# Nanobody variants against a bacterial four-helix bundle protein

The target was a four-helix bundle protein from bacteria, possibly one domain of a longer chain. Its site comprised two helical stretches and the loop leading into the second, where charged side chains lay among hydrophobic ones.

Target sequence: MDADEFKNRTRTFAIRVIRLVEALPKNQTAKVIGNQLLRCGTSVGANYRASCRAKSPADFIAKMAIVEEECDESIYWMELIAEAGLMNEKRLTDLKNEANEILSMVVASIKTARSRK

Starting binder, a 125-residue nanobody (VHH): QVQLQESGGGLVQAGGSLRLSCTTSGFTVNFYDMSWFRQAPGEEREFVGAIDGYSDFTDYADSVEGRFTISRDNAKNTFYLQMNSLKTEDTAVYYCARTKFTEDLRATVSDADVWGQGTQVTVSS

A model of the two together, with the target as the first chain:
Amino acid sequence: MDADEFKNRTRTFAIRVIRLVEALPKNQTAKVIGNQLLRCGTSVGANYRASCRAKSPADFIAKMAIVEEECDESIYWMELIAEAGLMNEKRLTDLKNEANEILSMVVASIKTARSRK
Amino acid sequence: QVQLQESGGGLVQAGGSLRLSCTTSGFTVNFYDMSWFRQAPGEEREFVGAIDGYSDFTDYADSVEGRFTISRDNAKNTFYLQMNSLKTEDTAVYYCARTKFTEDLRATVSDADVWGQGTQVTVSS
């Protein structure tokens, strides 16, 4: 998958996170957790775009580590949403699977970049 | 321009089958749920079923579950409602709607922001 394809994939992921957060119940717990998911889920693509402008291999790895962290955190908040009963688990499964796929590709990219020394 | 266009309605005998189509344009379907509603004379529009715009997850009203199936063809930007074992009480105008993402796949009329023009299904005894 090339960089333009991954930019589009992470952008689509961000929009799906936005839709998920908009569908959460209107209570304090959902508001707090939703804000956390919204921030990290939309940051995945933003930080990936930053990594595409990296000034060095070391800078690329550092920026991709941020993408990894934001993606993993997004999975955590989605798991909490399901466990807390804030949304039907079936509505989360496909988005969580997409987050895991994105995470795997980011981890693989970091490993590849580190091995080119 | 966001547009939905239903087709495939008609007259069918009880026990028969019919397939409705909903062709979409002007928006990214992955960000929405796509729903079917129906309205019989003198009644309010009622939910029939929906499909998640991103995945193939579907859900149906109890009155049609097991008889109706929703599917899609992304290459044609088209969603289908396959109606089997039709009953006279299935007679209605059927509407395709774009509905906002909700915590489950069950939509209300207020969740819809774009509607098709509707297609008549008449089930004769």

All structures and outcomes here came from computational prediction, and none was measured. Residues are numbered sequentially along each chain, not by an antibody scheme. Each mutant was made from, and compared with, the best design so far, called the incumbent.

In the starting model, binder Asp33 and Asp52 formed salt bridges with target Arg91, which also met binder Phe57, Phe101, Thr102 and Leu105. Binder Phe31 lay against Thr12, Ile15 and Arg16 on the site's first helix.

1. Upon D33Y, the complex was predicted to form less readily. Binder Asp33, in CDR1, had paired with target Arg91, and the mutant could not be placed reliably on the target. Tyrosine is bulky and uncharged, so loss of the salt bridge was a likely cause.

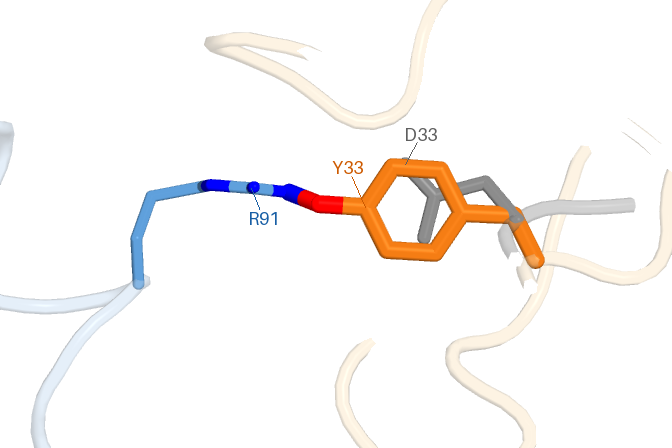
D33Y beside target Arg91, with the old side chain in gray, the new one in orange and the target in blue. The close-ups each come from a single predicted structure, whose polar contacts are dashed; the text counts only contacts that most of the models share.

2. For S55N/E103F/L105Q, the predicted consequence was weaker binding. In CDR2, Ser55 had hydrogen-bonded to target Asp94, while in CDR3, Glu103 had rested on target Met87 and Leu105 on target Arg91. No dependable model of the complex emerged, and the loss could not be assigned to any one substitution.

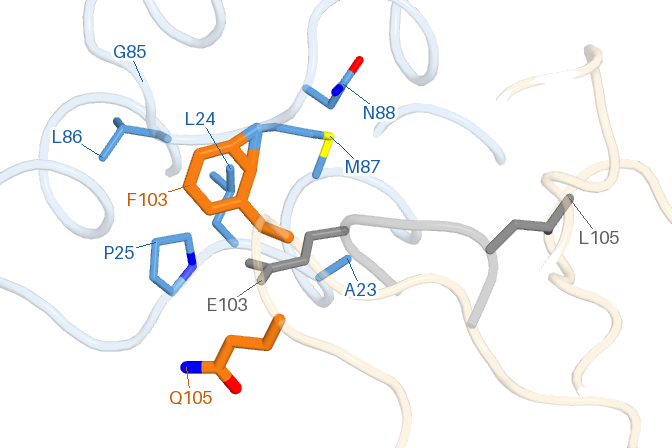
E103F and L105Q, with target residues including Leu86, Met87 and Asn88.

3. Following Y54G, predicted affinity stayed near that of the incumbent, which was retained. Tyr54 in CDR2 had lain against target Arg16 and Asp94, whereas glycine only grazed them. The ring therefore seemed to contribute little net benefit in this arrangement.

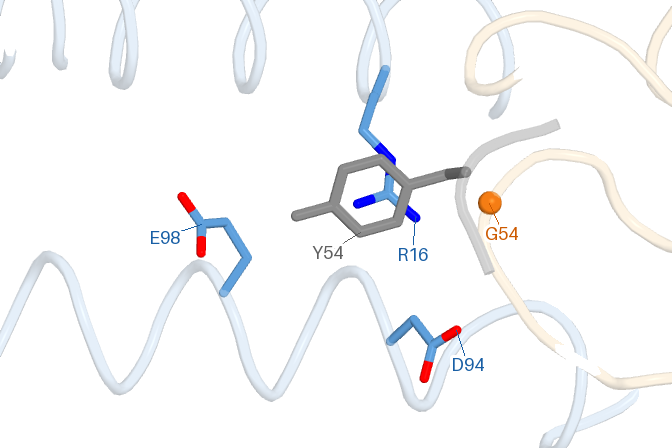
Y54G near target Arg16, Asp94 and Glu98.

4. The Y32E/F101Y/T102S mutant was predicted to bind the target worse. In CDR1, Tyr32 had only brushed target Arg19. In CDR3, Phe101 had covered target Arg19, Leu20, Met87 and Arg91, and Thr102 had made a backbone hydrogen bond to that last arginine. An added hydroxyl may have suited the largely nonpolar surroundings of position 101 poorly, but the mutant's placement was uncertain and the three effects could not be separated.

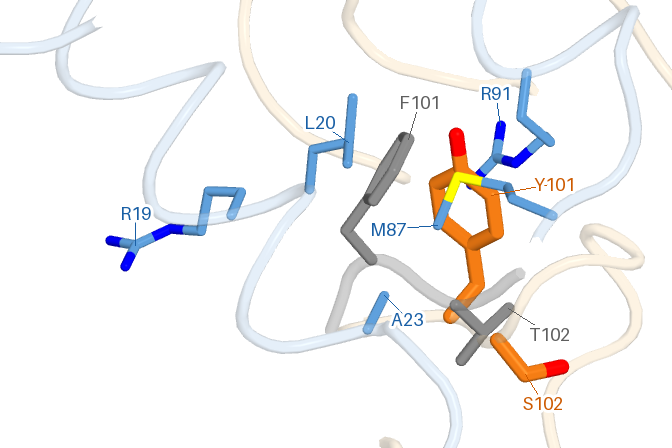
F101Y and T102S laid onto the earlier pose, near target Arg19, Leu20, Met87 and Arg91.

5. In modelled binding, the T102E mutant was impaired. The hydrogen bond from binder Thr102 to target Arg91 involved backbone, which glutamate could in principle also supply, yet no convincing complex was obtained. The compact, branched threonine may have helped to shape CDR3.

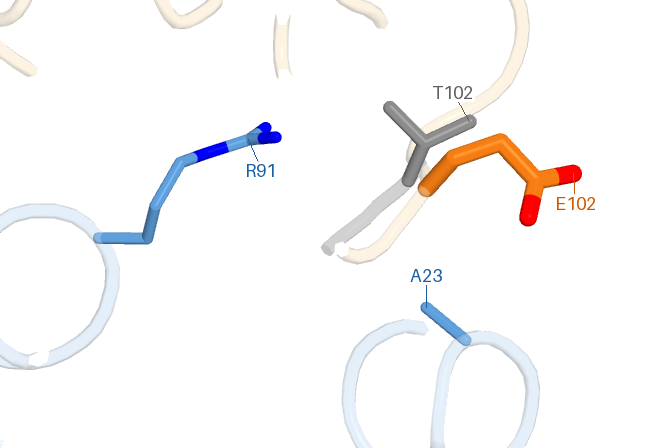
T102E with target Ala23 and Arg91.

6. With F57R/D104N/L105F, the complex was expected to form less readily. Phe57 in CDR2 had leaned on target Lys90 and Arg91; in CDR3, Leu105 had pressed against that arginine and Asp104 had just reached it. Adding a positive charge and removing a negative one beside basic residues was plausibly unfavorable, although no trustworthy geometry was available to support this.

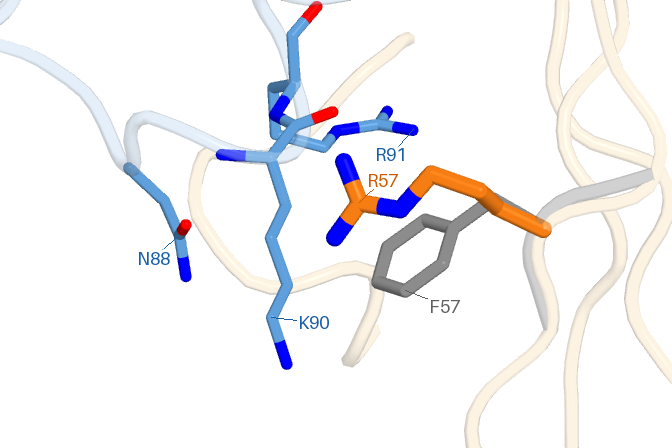
F57R superimposed on the earlier pose, with target Asn88, Lys90 and Arg91.

7. The computed effect of Y54L was to worsen binding. Binder Tyr54 had contacted target Arg16 and Asp94, and the leucine mutant found no well-defined position on the target. Since glycine had been tolerated here, loss of the ring alone seemed insufficient, and the contacts left the result unexplained.

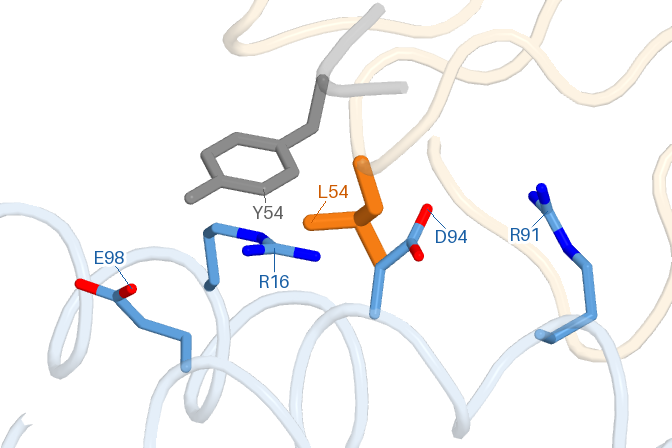
Y54L laid onto the earlier pose, near target Arg16, Arg91 and Asp94.

8. Predicted affinity decreased after F101E, relative to the incumbent. Binder Phe101 had sat on target Leu20 and Met87, flanked by Arg19 and Arg91. The mutant's contacts could not be established, but burying a carboxylate on this hydrophobic patch probably cost more than the neighboring arginines could repay.

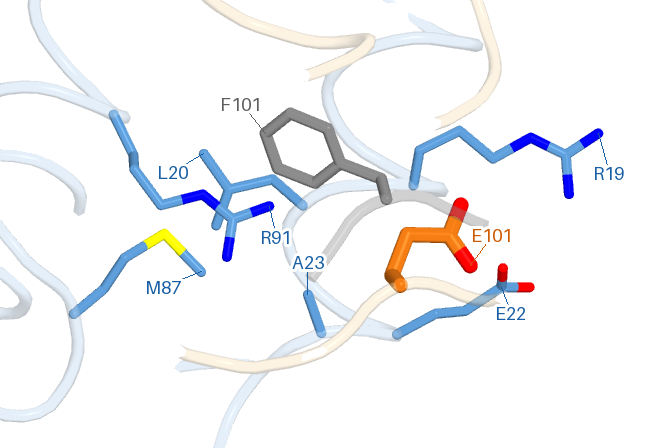
F101E among target Arg19, Leu20, Met87 and Arg91.

9. The S110K mutant was predicted to bind about as well as the incumbent. Neither serine nor lysine at this CDR3 position kept any consistent contact with the target, which fitted the neutral result. The substitution was not carried forward.

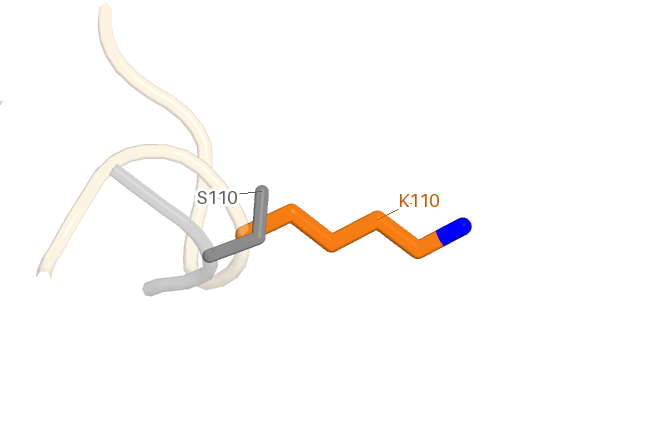
S110K, with no target residue near enough to be drawn.

10. In terms of predicted binding, D33N/T102S/L105F was impaired. All three original binder residues had engaged target Arg91, through a salt bridge, a backbone hydrogen bond and packing, respectively. Neutralizing Asp33 was one plausible cause, but the model gave no clear arrangement and none of these substitutions was tested alone.

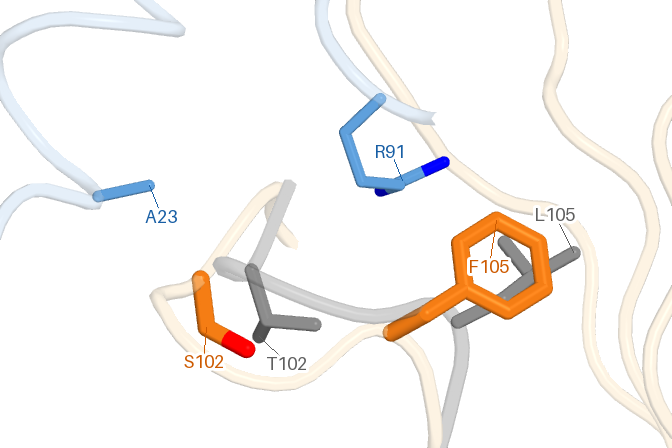
T102S and L105F overlaid on the earlier pose, with target Ala23 and Arg91.

11. Upon E103D, the complex was predicted to form about as readily. Binder Glu103 had rested on target Met87, while the shorter aspartate only skimmed Met87, Asn88 and Arg91. Binder Phe57 also lost its packing against target Arg91. Neither contact appeared essential, and the starting design remained the incumbent.

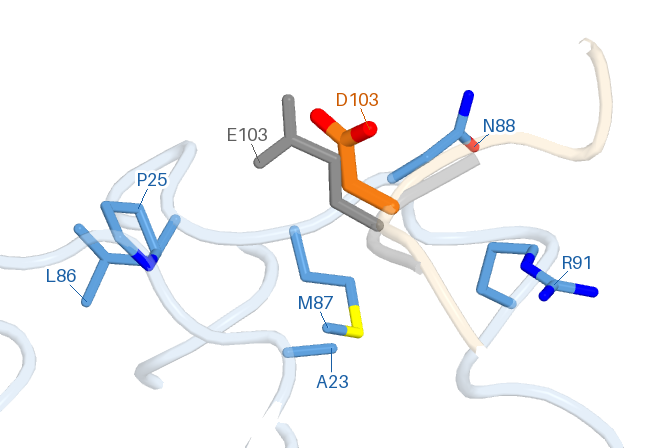
E103D near target Met87, Asn88 and Arg91.

12. For E103F, the predicted consequence was better binding, and this mutant became the incumbent. Where binder Glu103 had met only target Met87, phenylalanine spread across Leu86, Met87 and Asn88. A broad nonpolar ring probably covered this loop better than a flexible acid. The result also suggested that the loss in mutant 2 had involved S55N, L105Q or both.

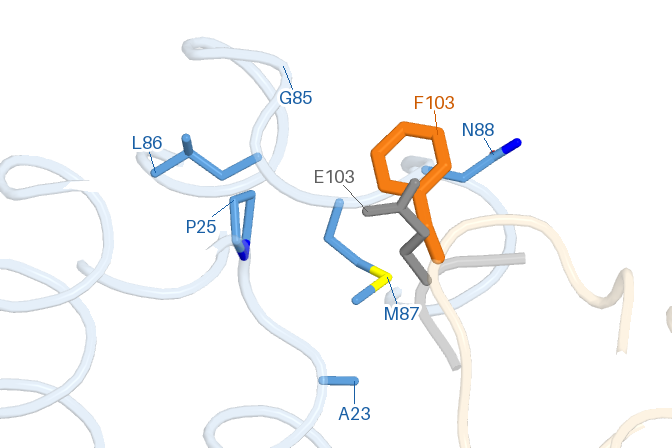
E103F beside the target loop from Gly85 to Asn88.

13. Following F101M, predicted affinity increased greatly, and the substitution joined E103F in the incumbent. Binder Met101 touched the same target residues as phenylalanine had in the preceding design: Leu20, Ala23, Met87 and Arg91. Elsewhere, binder Tyr54 gained contact with target Thr12. Flexible methionine may have fitted the patch more comfortably than a rigid ring, though such similar contacts did not explain the size of the gain.

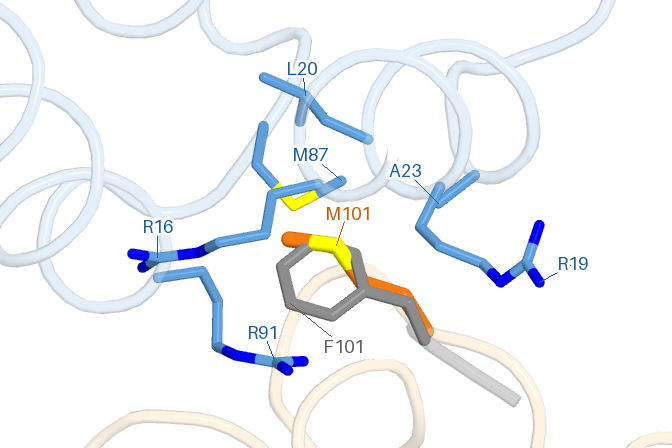
F101M with target Leu20, Ala23, Met87 and Arg91.

14. The D33Q mutant was predicted to bind far worse. The salt bridge from binder Asp33 to target Arg91 disappeared, glutamine made no lasting contact, and the nanobody sat differently on the target. Together with the tyrosine and asparagine mutants, this pointed to a need for the negative charge, which polarity alone did not seem to meet.

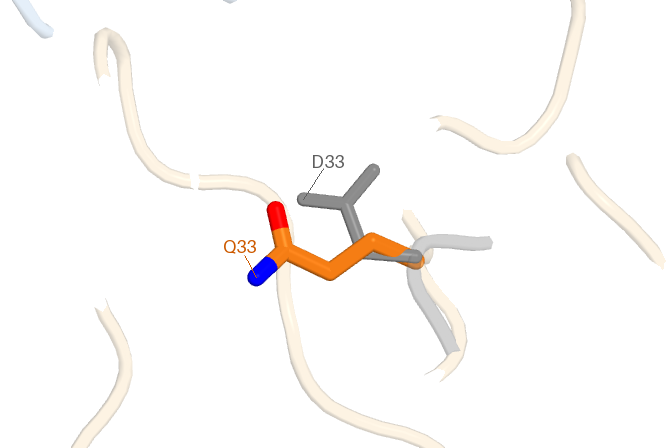
D33Q with the old binder laid onto the new pose and no target residue near enough to be drawn.

15. In modelled binding, the F103Y mutant was essentially unchanged. Tyrosine covered target Leu86, Met87 and Asn88 just as binder Phe103 had, suggesting that the ring mattered and the hydroxyl added little. The incumbent kept phenylalanine.

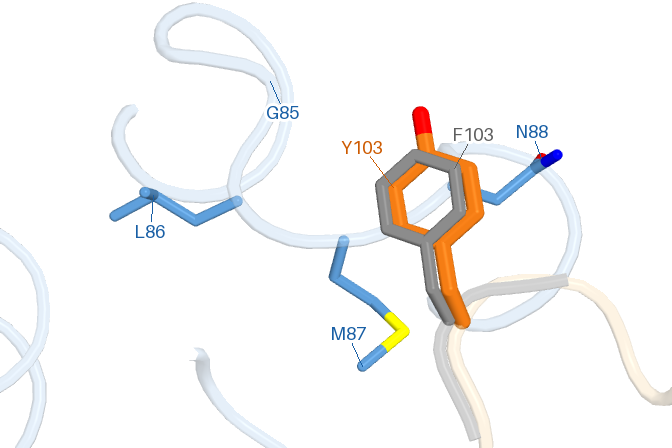
F103Y beside target Gly85, Leu86, Met87 and Asn88.

16. With T102M, the complex was expected to form less readily. The binder adopted another pose, in which the backbone hydrogen bond of residue 102 went to target Arg16 instead of Arg91. As with glutamate, a longer side chain seemed unable to preserve the arrangement that threonine supported.

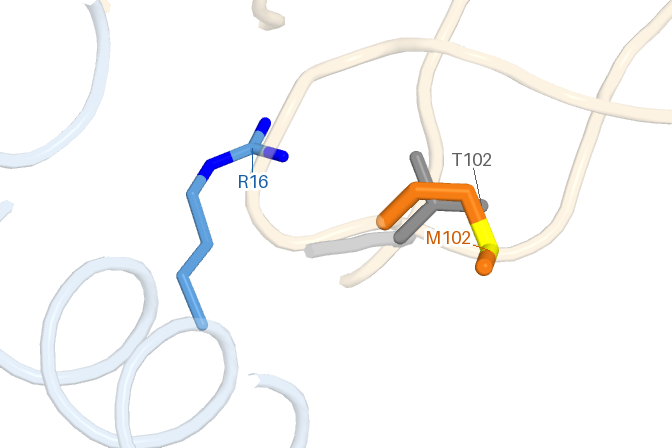
T102M near target Arg16, with the old binder superimposed on the new pose.

17. The computed effect of F31M/Y54Q/T102W was weaker binding. Binder Phe31 had contacted target Thr12, Ile15 and Arg16 and made a backbone hydrogen bond to Arg19; methionine retained only Ile15. Binder Tyr54 had lain on target Thr12 and Arg16, whereas glutamine scarcely reached Asn8 and Thr12. Binder Trp102 rested on target Arg19, and its backbone hydrogen bond switched from Arg91 to Arg16 in an altered pose. That switch echoed T102M, but any of the three substitutions could have contributed.

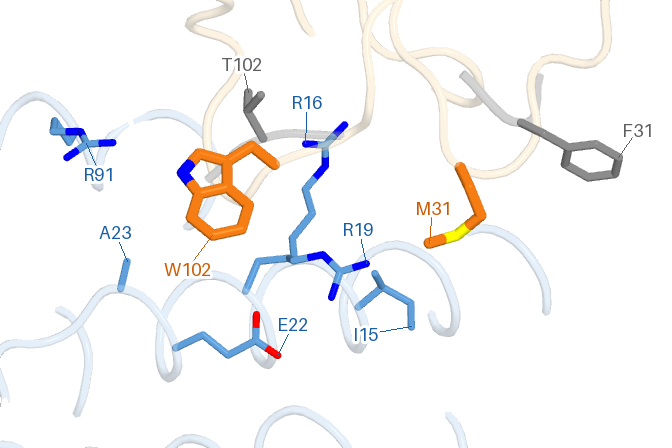
F31M and T102W near target Ile15, Arg16, Arg19 and Arg91, with the old binder laid onto the new pose.

18. Predicted affinity rose greatly after N30A/Y54L/F57Q, and this mutant became the incumbent. In CDR1, Asn30 had lacked a stable contact, while Ala30 made a backbone hydrogen bond to target Arg16. Binder residue 54 moved from target Thr12 and Arg16 to Arg16, Arg19 and Leu20, whose aliphatic portions could suit leucine. Binder Phe57 had leaned on target Lys90 and Arg91; glutamine instead hydrogen-bonded to the Lys90 backbone and to Asp94, against which it also packed.

Elsewhere, binder Gly53 gained a backbone hydrogen bond to target Arg16, and framework Arg72 came close to that same arginine, a potentially repulsive pairing. Binder Met101 gained target Arg19 but left Leu20, Met87 and Arg91. No single substitution could take the credit. Y54L alone had been unfavorable in the starting design, so its effect probably depended on the surrounding sequence.

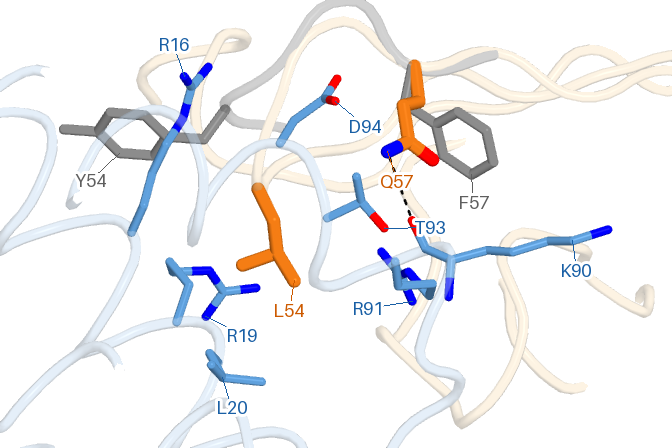
Y54L and F57Q near target Arg16, Arg19, Leu20, Lys90 and Asp94, with the old binder overlaid on the new pose.

The best design overall carried N30A/Y54L/F57Q/F101M/E103F. It was predicted to bind far better than the start, and its interface was modelled with confidence.

Final sequence: QVQLQESGGGLVQAGGSLRLSCTTSGFTVAFYDMSWFRQAPGEEREFVGAIDGLSDQTDYADSVEGRFTISRDNAKNTFYLQMNSLKTEDTAVYYCARTKMTFDLRATVSDADVWGQGTQVTVSS

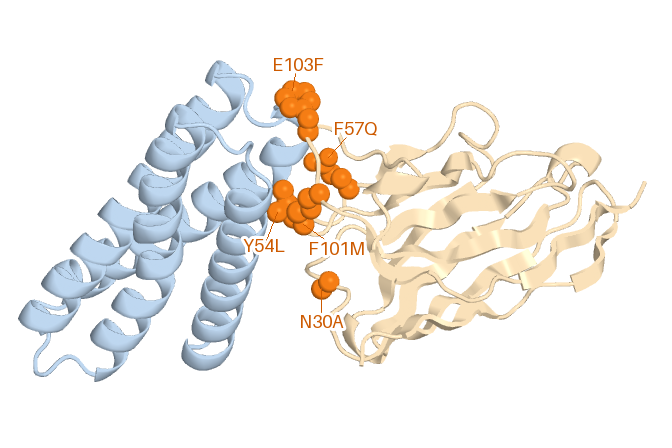
The whole final complex, with the target in pale blue, the binder in pale orange and side chains that differ from the start as orange spheres.

Overall, the predictions favored a binder that surrounded target Arg91, with salt bridges from Asp33 and Asp52, a backbone hydrogen bond from Thr102 and packing from Leu105. Single substitutions supported keeping Asp33 and Thr102; Asp52 was never varied, and Leu105 changed only in combinations. In CDR3, they also favored flexible, hydrophobic methionine at 101 and an aromatic ring at 103 against the target loop. In the final model, binder Phe103 and Asp104 both hydrogen-bonded to target Asn88, the former backbone to backbone.

Along the site's first helix, the preferred design used hydrophobic binder residues Phe31 and Leu54, plus backbone hydrogen bonds from Ala30 and Gly53 to target Arg16. On the second, it offered polar Gln57 to target Lys90 and Asp94. Binder Ala30, Leu54 and Gln57 were supported only as a set. The predictions argued against removing the charge at binder position 33, placing an acid at 101, lengthening the side chain at 102, or introducing Leu54 alone into the starting sequence.